# Nanobody variants against a SocA-like Panacea domain protein

Target, an antitoxin SocA-like Panacea domain-containing protein from Gammaproteobacteria: MLCNKCGCPVMYDALDVAYKILQLAKSKGIALSNLQLQKLVYISHGYMLGWKSKELVKDDIQAWKYGPVIHSIYNQFKEHGANKIPTDGIDNISIGVDFTEDELTCMNGVLDLYAKRTPESLITITHQENTPWDEIWNKQNGKASYFSKIPNHIIQNHYRKVVTDPSSVSGL

Starting nanobody (VHH): QLQLVESGGGLVQAGGSLRLSCTASGSTYDMGWFRQGPGKEREFVAYIDWSGGETYYADSVKGRFTISRDNAKNTLYLQMNSLKSEDTAVYYCAADYRGAYLLDVWGKGTRVTVSS

Predicted structure:
Amino acid sequence: MLCNKCGCPVMYDALDVAYKILQLAKSKGIALSNLQLQKLVYISHGYMLGWKSKELVKDDIQAWKYGPVIHSIYNQFKEHGANKIPTDGIDNISIGVDFTEDELTCMNGVLDLYAKRTPESLITITHQENTPWDEIWNKQNGKASYFSKIPNHIIQNHYRKVVTDPSSVSGL
Amino acid sequence: QLQLVESGGGLVQAGGSLRLSCTASGSTYDMGWFRQGPGKEREFVAYIDWSGGETYYADSVKGRFTISRDNAKNTLYLQMNSLKSEDTAVYYCAADYRGAYLLDVWGKGTRVTVSS
């Protein structure tokens, strides 16, 4: 039987992942701003790449001044500015996909580790030297193109180290 | 709710100049200019931080365009010199309104057409 090249898993719309993370965060009593949600979806994508070689979201991840951003998530929640995204009725939103146990484990773990960090702390850890953002924004001059894509292979190479040798990395 | 209103677009011959303005209805943090040609994705043009001390430009406009801001007037500017036909686009202003660390408010755009 033909194997999908590179073990290509089912990739999700980033908004489906974002809504799931909001639902999971609500169940943990955690409210998130747009910026926090951006970083948590990116980090979840990174961990899935590093842990299982699986691209969680199909959307491009872009390098913005304050770290990785996924445009569809940014656009959906931008009206809230720096405020926490309201989650009234979030459990009633039908996410038209079923996440695997590995993906749910990943999203819950990312929430447990990073969801209570401030926006500033999340910016700082994504800006560390040799992170995927730093490579694109600083080393490849992505600031001249703003919105520059952070390729999945750069994210995966970094997150393999995050998963297997976390003491060797300073950021995400 | 913050409003951003761009102005200064129009028809100009190649090699000419235009100055775009974007007036915000209140104070903002970082701001930027973006543009979109027909059938193309919106692309970055120039960015300026809240203080005016840090600017970034797309390679395609570097040396020809200058971004600036006047915070007393809540106004962002884009001075466009040596215009080329490839600069033809709708130009959009964007701002970080409440310190979200994101450009979360956008204007409706002003059209610039560069004729040969």

The site combines target helix residues, including Leu35, Tyr74 and Glu120, with loop residues such as Trp64 to Tyr66, Gly81, Ala82 and Tyr146. The binder meets it with its CDR3 loop, including Ala100 to Asp104, and with framework aromatics such as Phe34 and Phe44. Binder Asp30 and Glu54 form salt bridges with target Lys65. Numbering is sequential along each chain and follows no antibody scheme.

Each mutant is compared with the template, the best design up to that point. All structures and effects are model predictions, untested by experiment.

## 1. Y47E

Y47E ranks lower than the starting design. Binder Tyr47 rests against target Lys65 and Tyr146. Glutamate hydrogen-bonds to Tyr146 but gives up the lysine contact, and binder Glu54 loses its salt bridge. The aromatic ring may help hold that lysine in position.

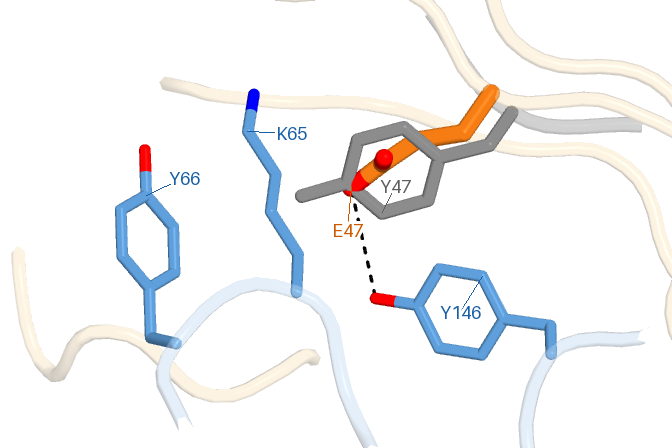
Y47E beside target Lys65, Tyr66 and Tyr146, with the old side chain gray, the new one orange and target residues blue. In every panel, a dashed line is a polar contact in that particular model; the text goes by what most predictions agree on, which may be fewer bonds.

## 2. L103I

L103I leaves predicted affinity essentially unchanged, and the template keeps leucine. Both isomers hydrogen-bond to target Tyr74 through their backbone, which plausibly tolerates the change in side-chain branching.

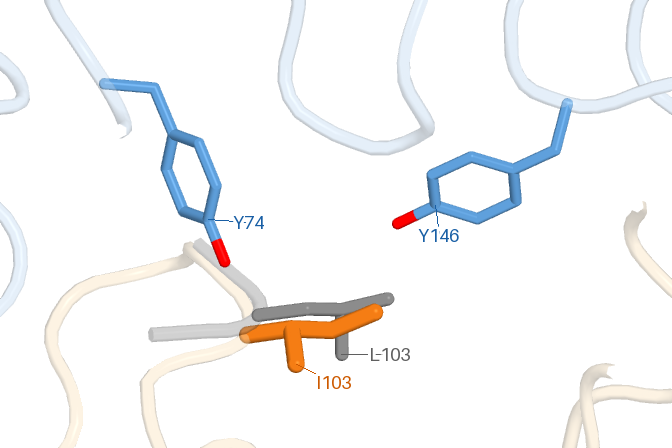
L103I with target Tyr74 and Tyr146.

## 3. Y56N

Y56N is favored by the calculation and becomes the template. Binder Tyr56 lies against target Lys143, whereas the smaller asparagine hydrogen-bonds to that residue's backbone. Binder Leu103 also gains contact with target Tyr146, and either change could contribute.

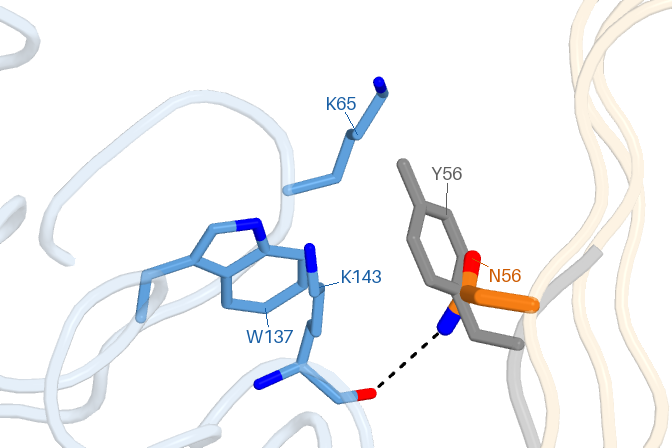
Y56N with target Lys65, Trp137 and Lys143.

## 4. D104L

With D104L, predicted affinity decreases sharply. Binder Asp104 sits against target Lys78, and the mutant cannot be placed reliably on the target. Leucine may forfeit an attraction between opposite charges, although the template shows no salt bridge here.

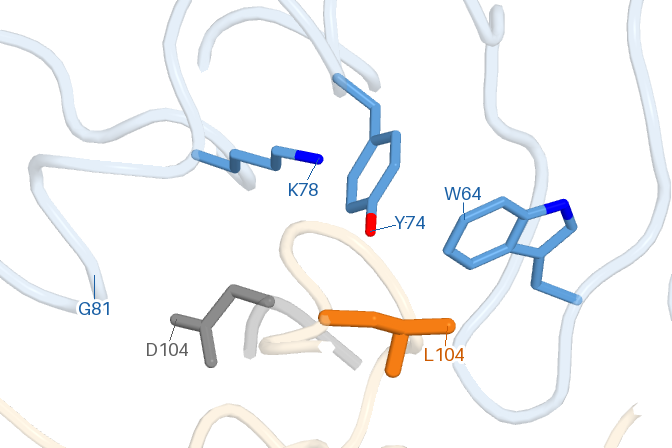
D104L overlaid on the template pose, with target Tyr74 and Lys78.

## 5. Y101V

Y101V is strongly disfavored by the calculation. Binder Tyr101 nestles among target Leu35, Tyr66, Pro119, Glu120 and Ile123 and hydrogen-bonds to Glu120. The mutant's binding mode is uncertain, but valine lacks the hydroxyl and is probably too short to span this patch.

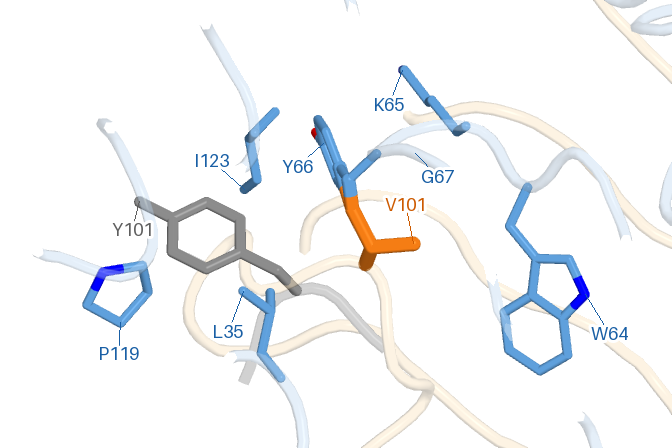
Y101V with target Leu35, Tyr66, Pro119 and Ile123.

## 6. D104I

D104I ranks far lower. Again a hydrocarbon replaces the binder carboxylate beside target Lys78, and no dependable complex emerges. The agreement between leucine and isoleucine suggests that lost charge or polarity matters more than branching.

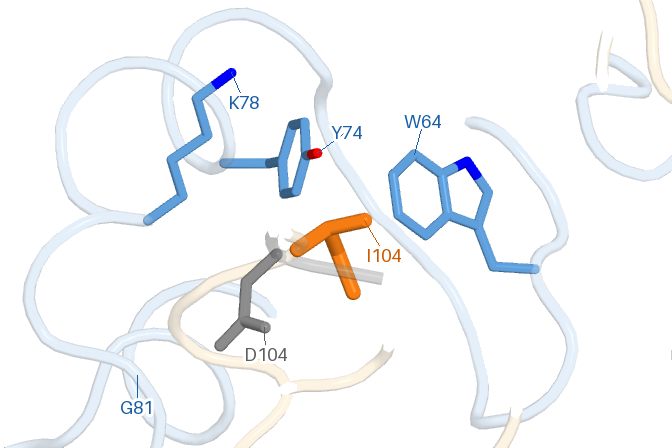
D104I overlaid on the template pose, with target Tyr74 and Lys78.

## 7. A100S

A100S increases predicted affinity and joins Y56N in the template. Serine, like alanine, fits against target Gly81 and Ala82. A small polar group may suit this loop, but the unchanged contacts do not explain the gain.

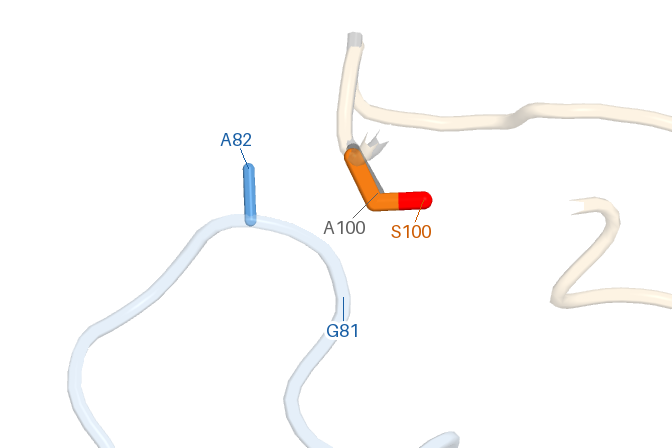
A100S with target Gly81 and Ala82.

## 8. S100W

S100W brings a large decrease in predicted affinity. Binder Ser100 lies close to target Gly81 and Ala82, where alanine also fits. The mutant has no well-defined placement, probably because an indole ring needs more room than the loop allows.

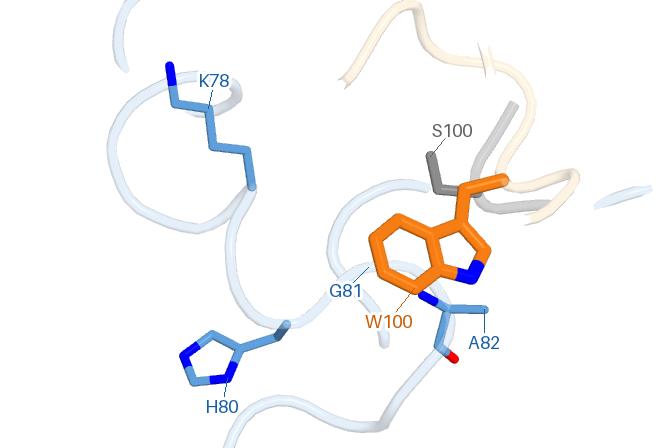
S100W with target Lys78, His80, Gly81 and Ala82.

## 9. L102H

L102H ranks far below the template. Binder Leu102 is tucked among target Asn34, Leu35, Trp64 and Tyr74, a largely hydrophobic pocket. Histidine yields no reliable arrangement, and its flat, polar ring is likely a poor substitute there.

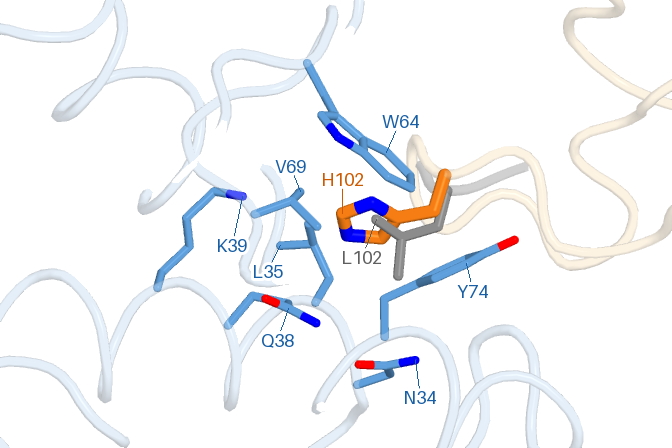
L102H overlaid on the template pose, with target Asn34, Leu35, Trp64 and Tyr74.

## 10. R98Y

The R98Y swap is heavily disfavored by the calculation. Binder Arg98 only grazes target Ala82 and Asn83, yet tyrosine leaves the binder's position unresolved. Such light contacts do not account for the loss, which could involve charge or CDR3 conformation.

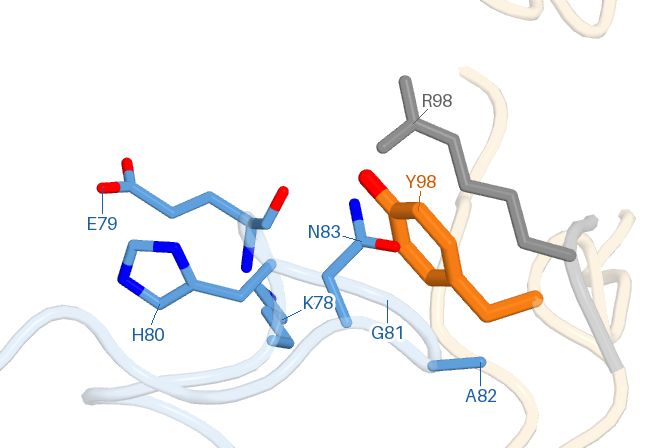
R98Y overlaid on the template pose, with target Glu79, Ala82 and Asn83.

## 11. L103S

For L103S, predicted affinity decreases steeply. Binder Leu103 makes a backbone hydrogen bond to target Tyr74 and leans on target Tyr146, while the mutant's contacts cannot be assigned with confidence. Since isoleucine is tolerated in the starting design, hydrophobic bulk seems to be the requirement.

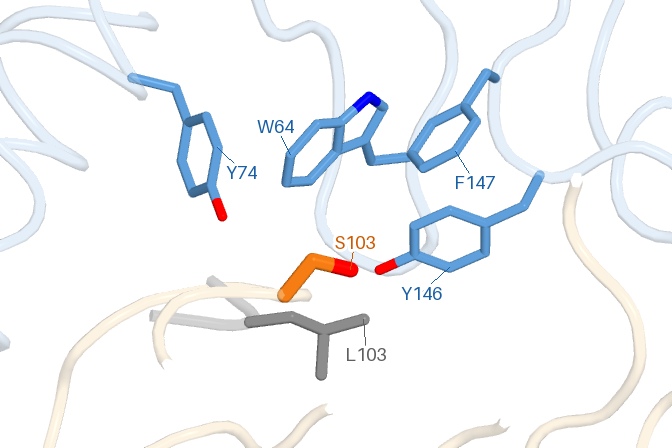
L103S overlaid on the template pose, with target Tyr74 and Tyr146.

## 12. G99R

G99R ranks higher and is carried forward with Y56N and A100S. Binder Gly99 scarcely reaches target Ala82, whereas arginine extends to hydrogen-bond with target Tyr66. The long, positive side chain appears to outweigh a lost contact between binder Phe34 and target Tyr146.

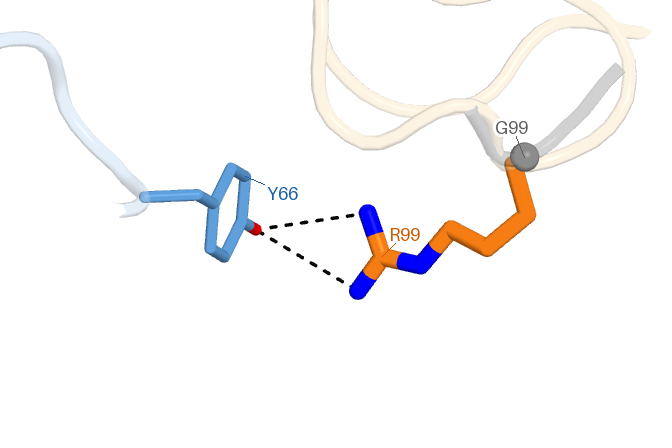
G99R with target Tyr66.

## 13. R99K

R99K ranks about level with the template, which retains arginine. Lysine lacks the hydrogen bond to target Tyr66 and merely brushes target Ala82. The benefit at this position may therefore come from the charge or flexible length that both residues share.

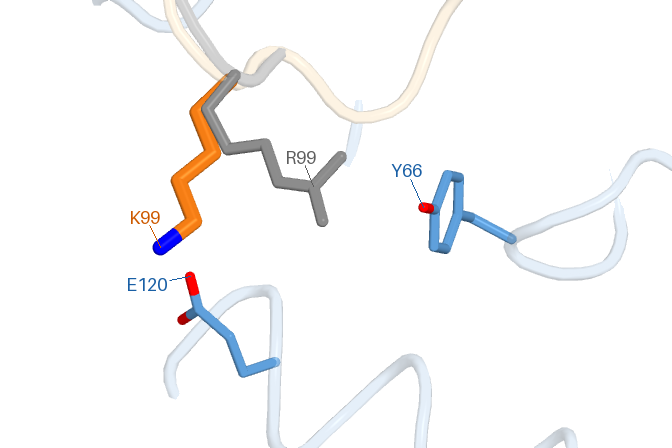
R99K with target Tyr66 and Glu120.

## 14. R99W

R99W decreases predicted affinity. The hydrogen bond to target Tyr66 gives way to glancing contacts with Tyr66 and Ala82, although binder Phe34 regains target Tyr146. Aromatic bulk apparently cannot replace a flexible, basic side chain.

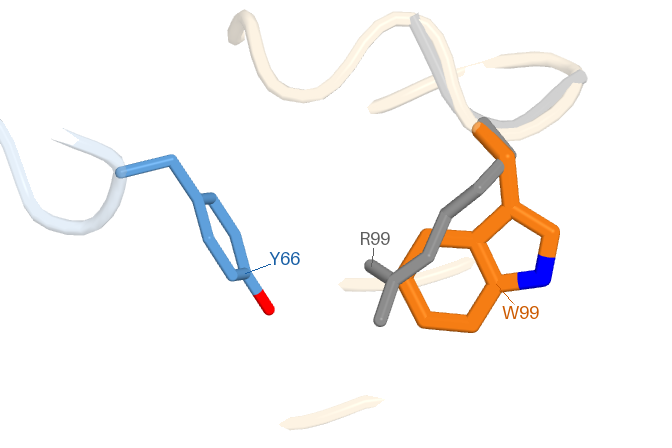
R99W with target Tyr66.

## 15. S100W

S100W, now in the template containing Arg99, again ranks far lower. The fit of serine against target Gly81 and Ala82 is replaced by an uncertain binding mode. The neighboring arginine does not seem to relieve the presumed crowding.

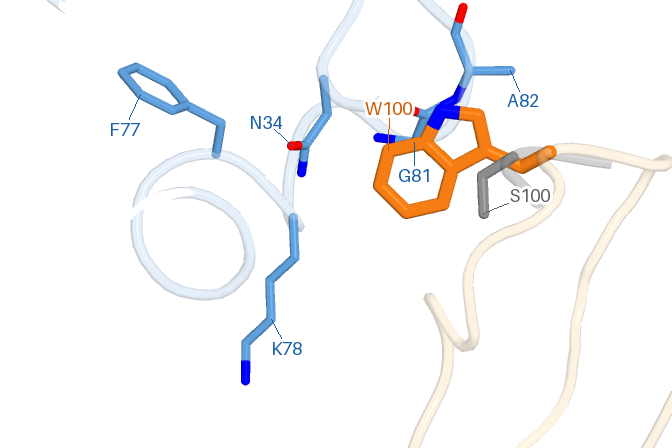
S100W with target Phe77, Lys78, Gly81 and Ala82.

## 16. R99N

R99N is disfavored by the calculation. Asparagine loses the hydrogen bond to target Tyr66 and makes only marginal contact with target Ala82. Lysine does the same without penalty, which points to charge or length as the difference.

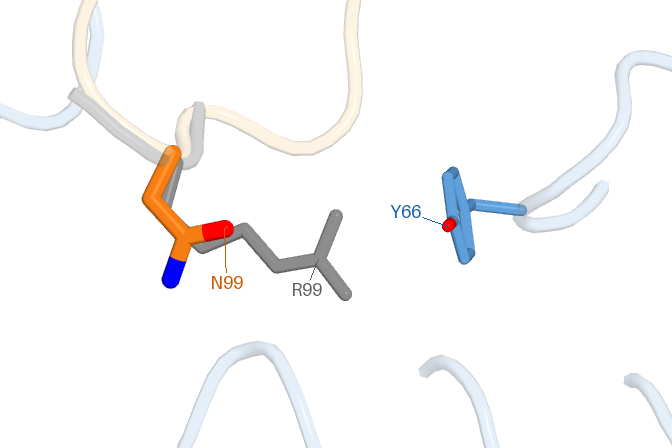
R99N with target Tyr66.

## 17. L102K

With L102K, predicted affinity decreases greatly. Leucine fills the pocket lined by target Asn34, Leu35, Trp64 and Tyr74, and the lysine mutant finds no convincing orientation. Burying a charge is probably costly, consistent with the result for polar histidine.

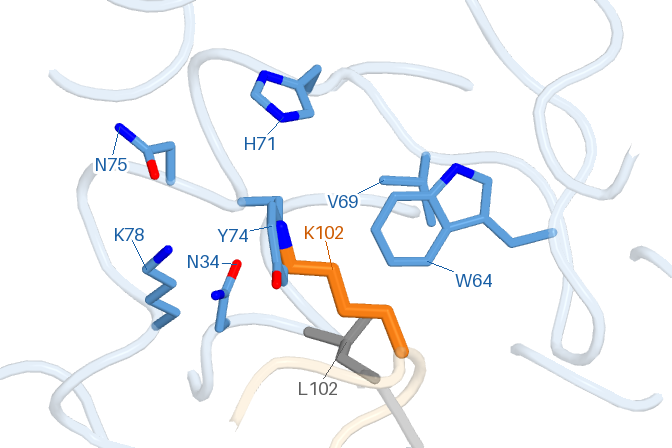
L102K overlaid on the template pose, with target Asn34, Trp64 and Tyr74.

## 18. E54D

E54D is neutral in the calculation, so glutamate stays. The shorter acid preserves the salt bridge with target Lys65. Binder Arg99 loses its hydrogen bond to target Tyr66, a further hint that this bond is dispensable.

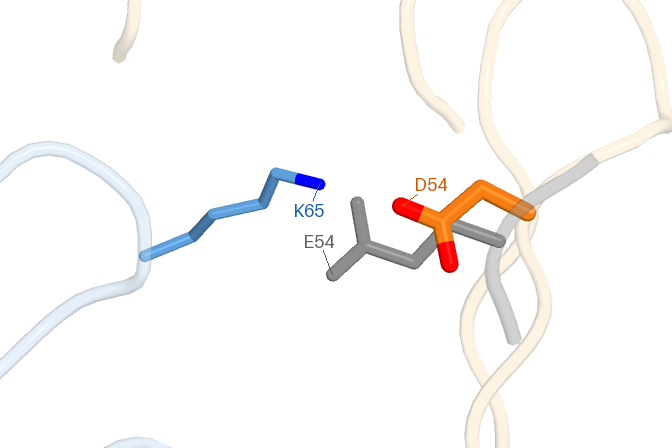
E54D with target Lys65.

## What the target wants from a binder

The best design, Y56N+G99R+A100S, ranks far higher than the start and has a confidently predicted interface: QLQLVESGGGLVQAGGSLRLSCTASGSTYDMGWFRQGPGKEREFVAYIDWSGGETNYADSVKGRFTISRDNAKNTLYLQMNSLKSEDTAVYYCAADYRRSYLLDVWGKGTRVTVSS

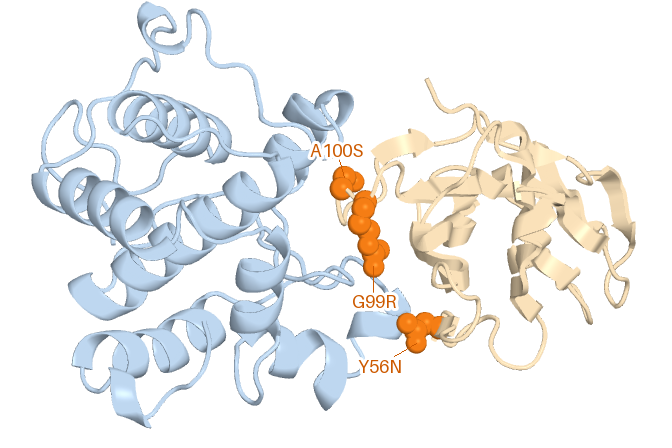
The final complex, with the target pale blue, the binder pale orange and the Y56N+G99R+A100S side chains as orange spheres.

The predictions favor an interface carried by CDR3. Binder Tyr101 supplies an aromatic ring and a hydrogen bond to target Glu120, binder Leu102 fills the pocket by target Trp64 and Tyr74, and position 103 suits leucine or isoleucine. Around this core, the preferred binder residues are a small serine at 100, arginine or lysine at 99, and asparagine at 56. Near target Lys65, the calculation favors tyrosine over glutamate at binder position 47 and accepts either acid at 54. Binder Arg98 and Asp104 are best retained, although neither is a prominent contact in the final model.

The swaps most strongly disfavored put tyrosine at binder position 98, a bulky ring at 100, a short side chain at 101, polar or charged groups at 102, serine at 103, or aliphatic residues at 104.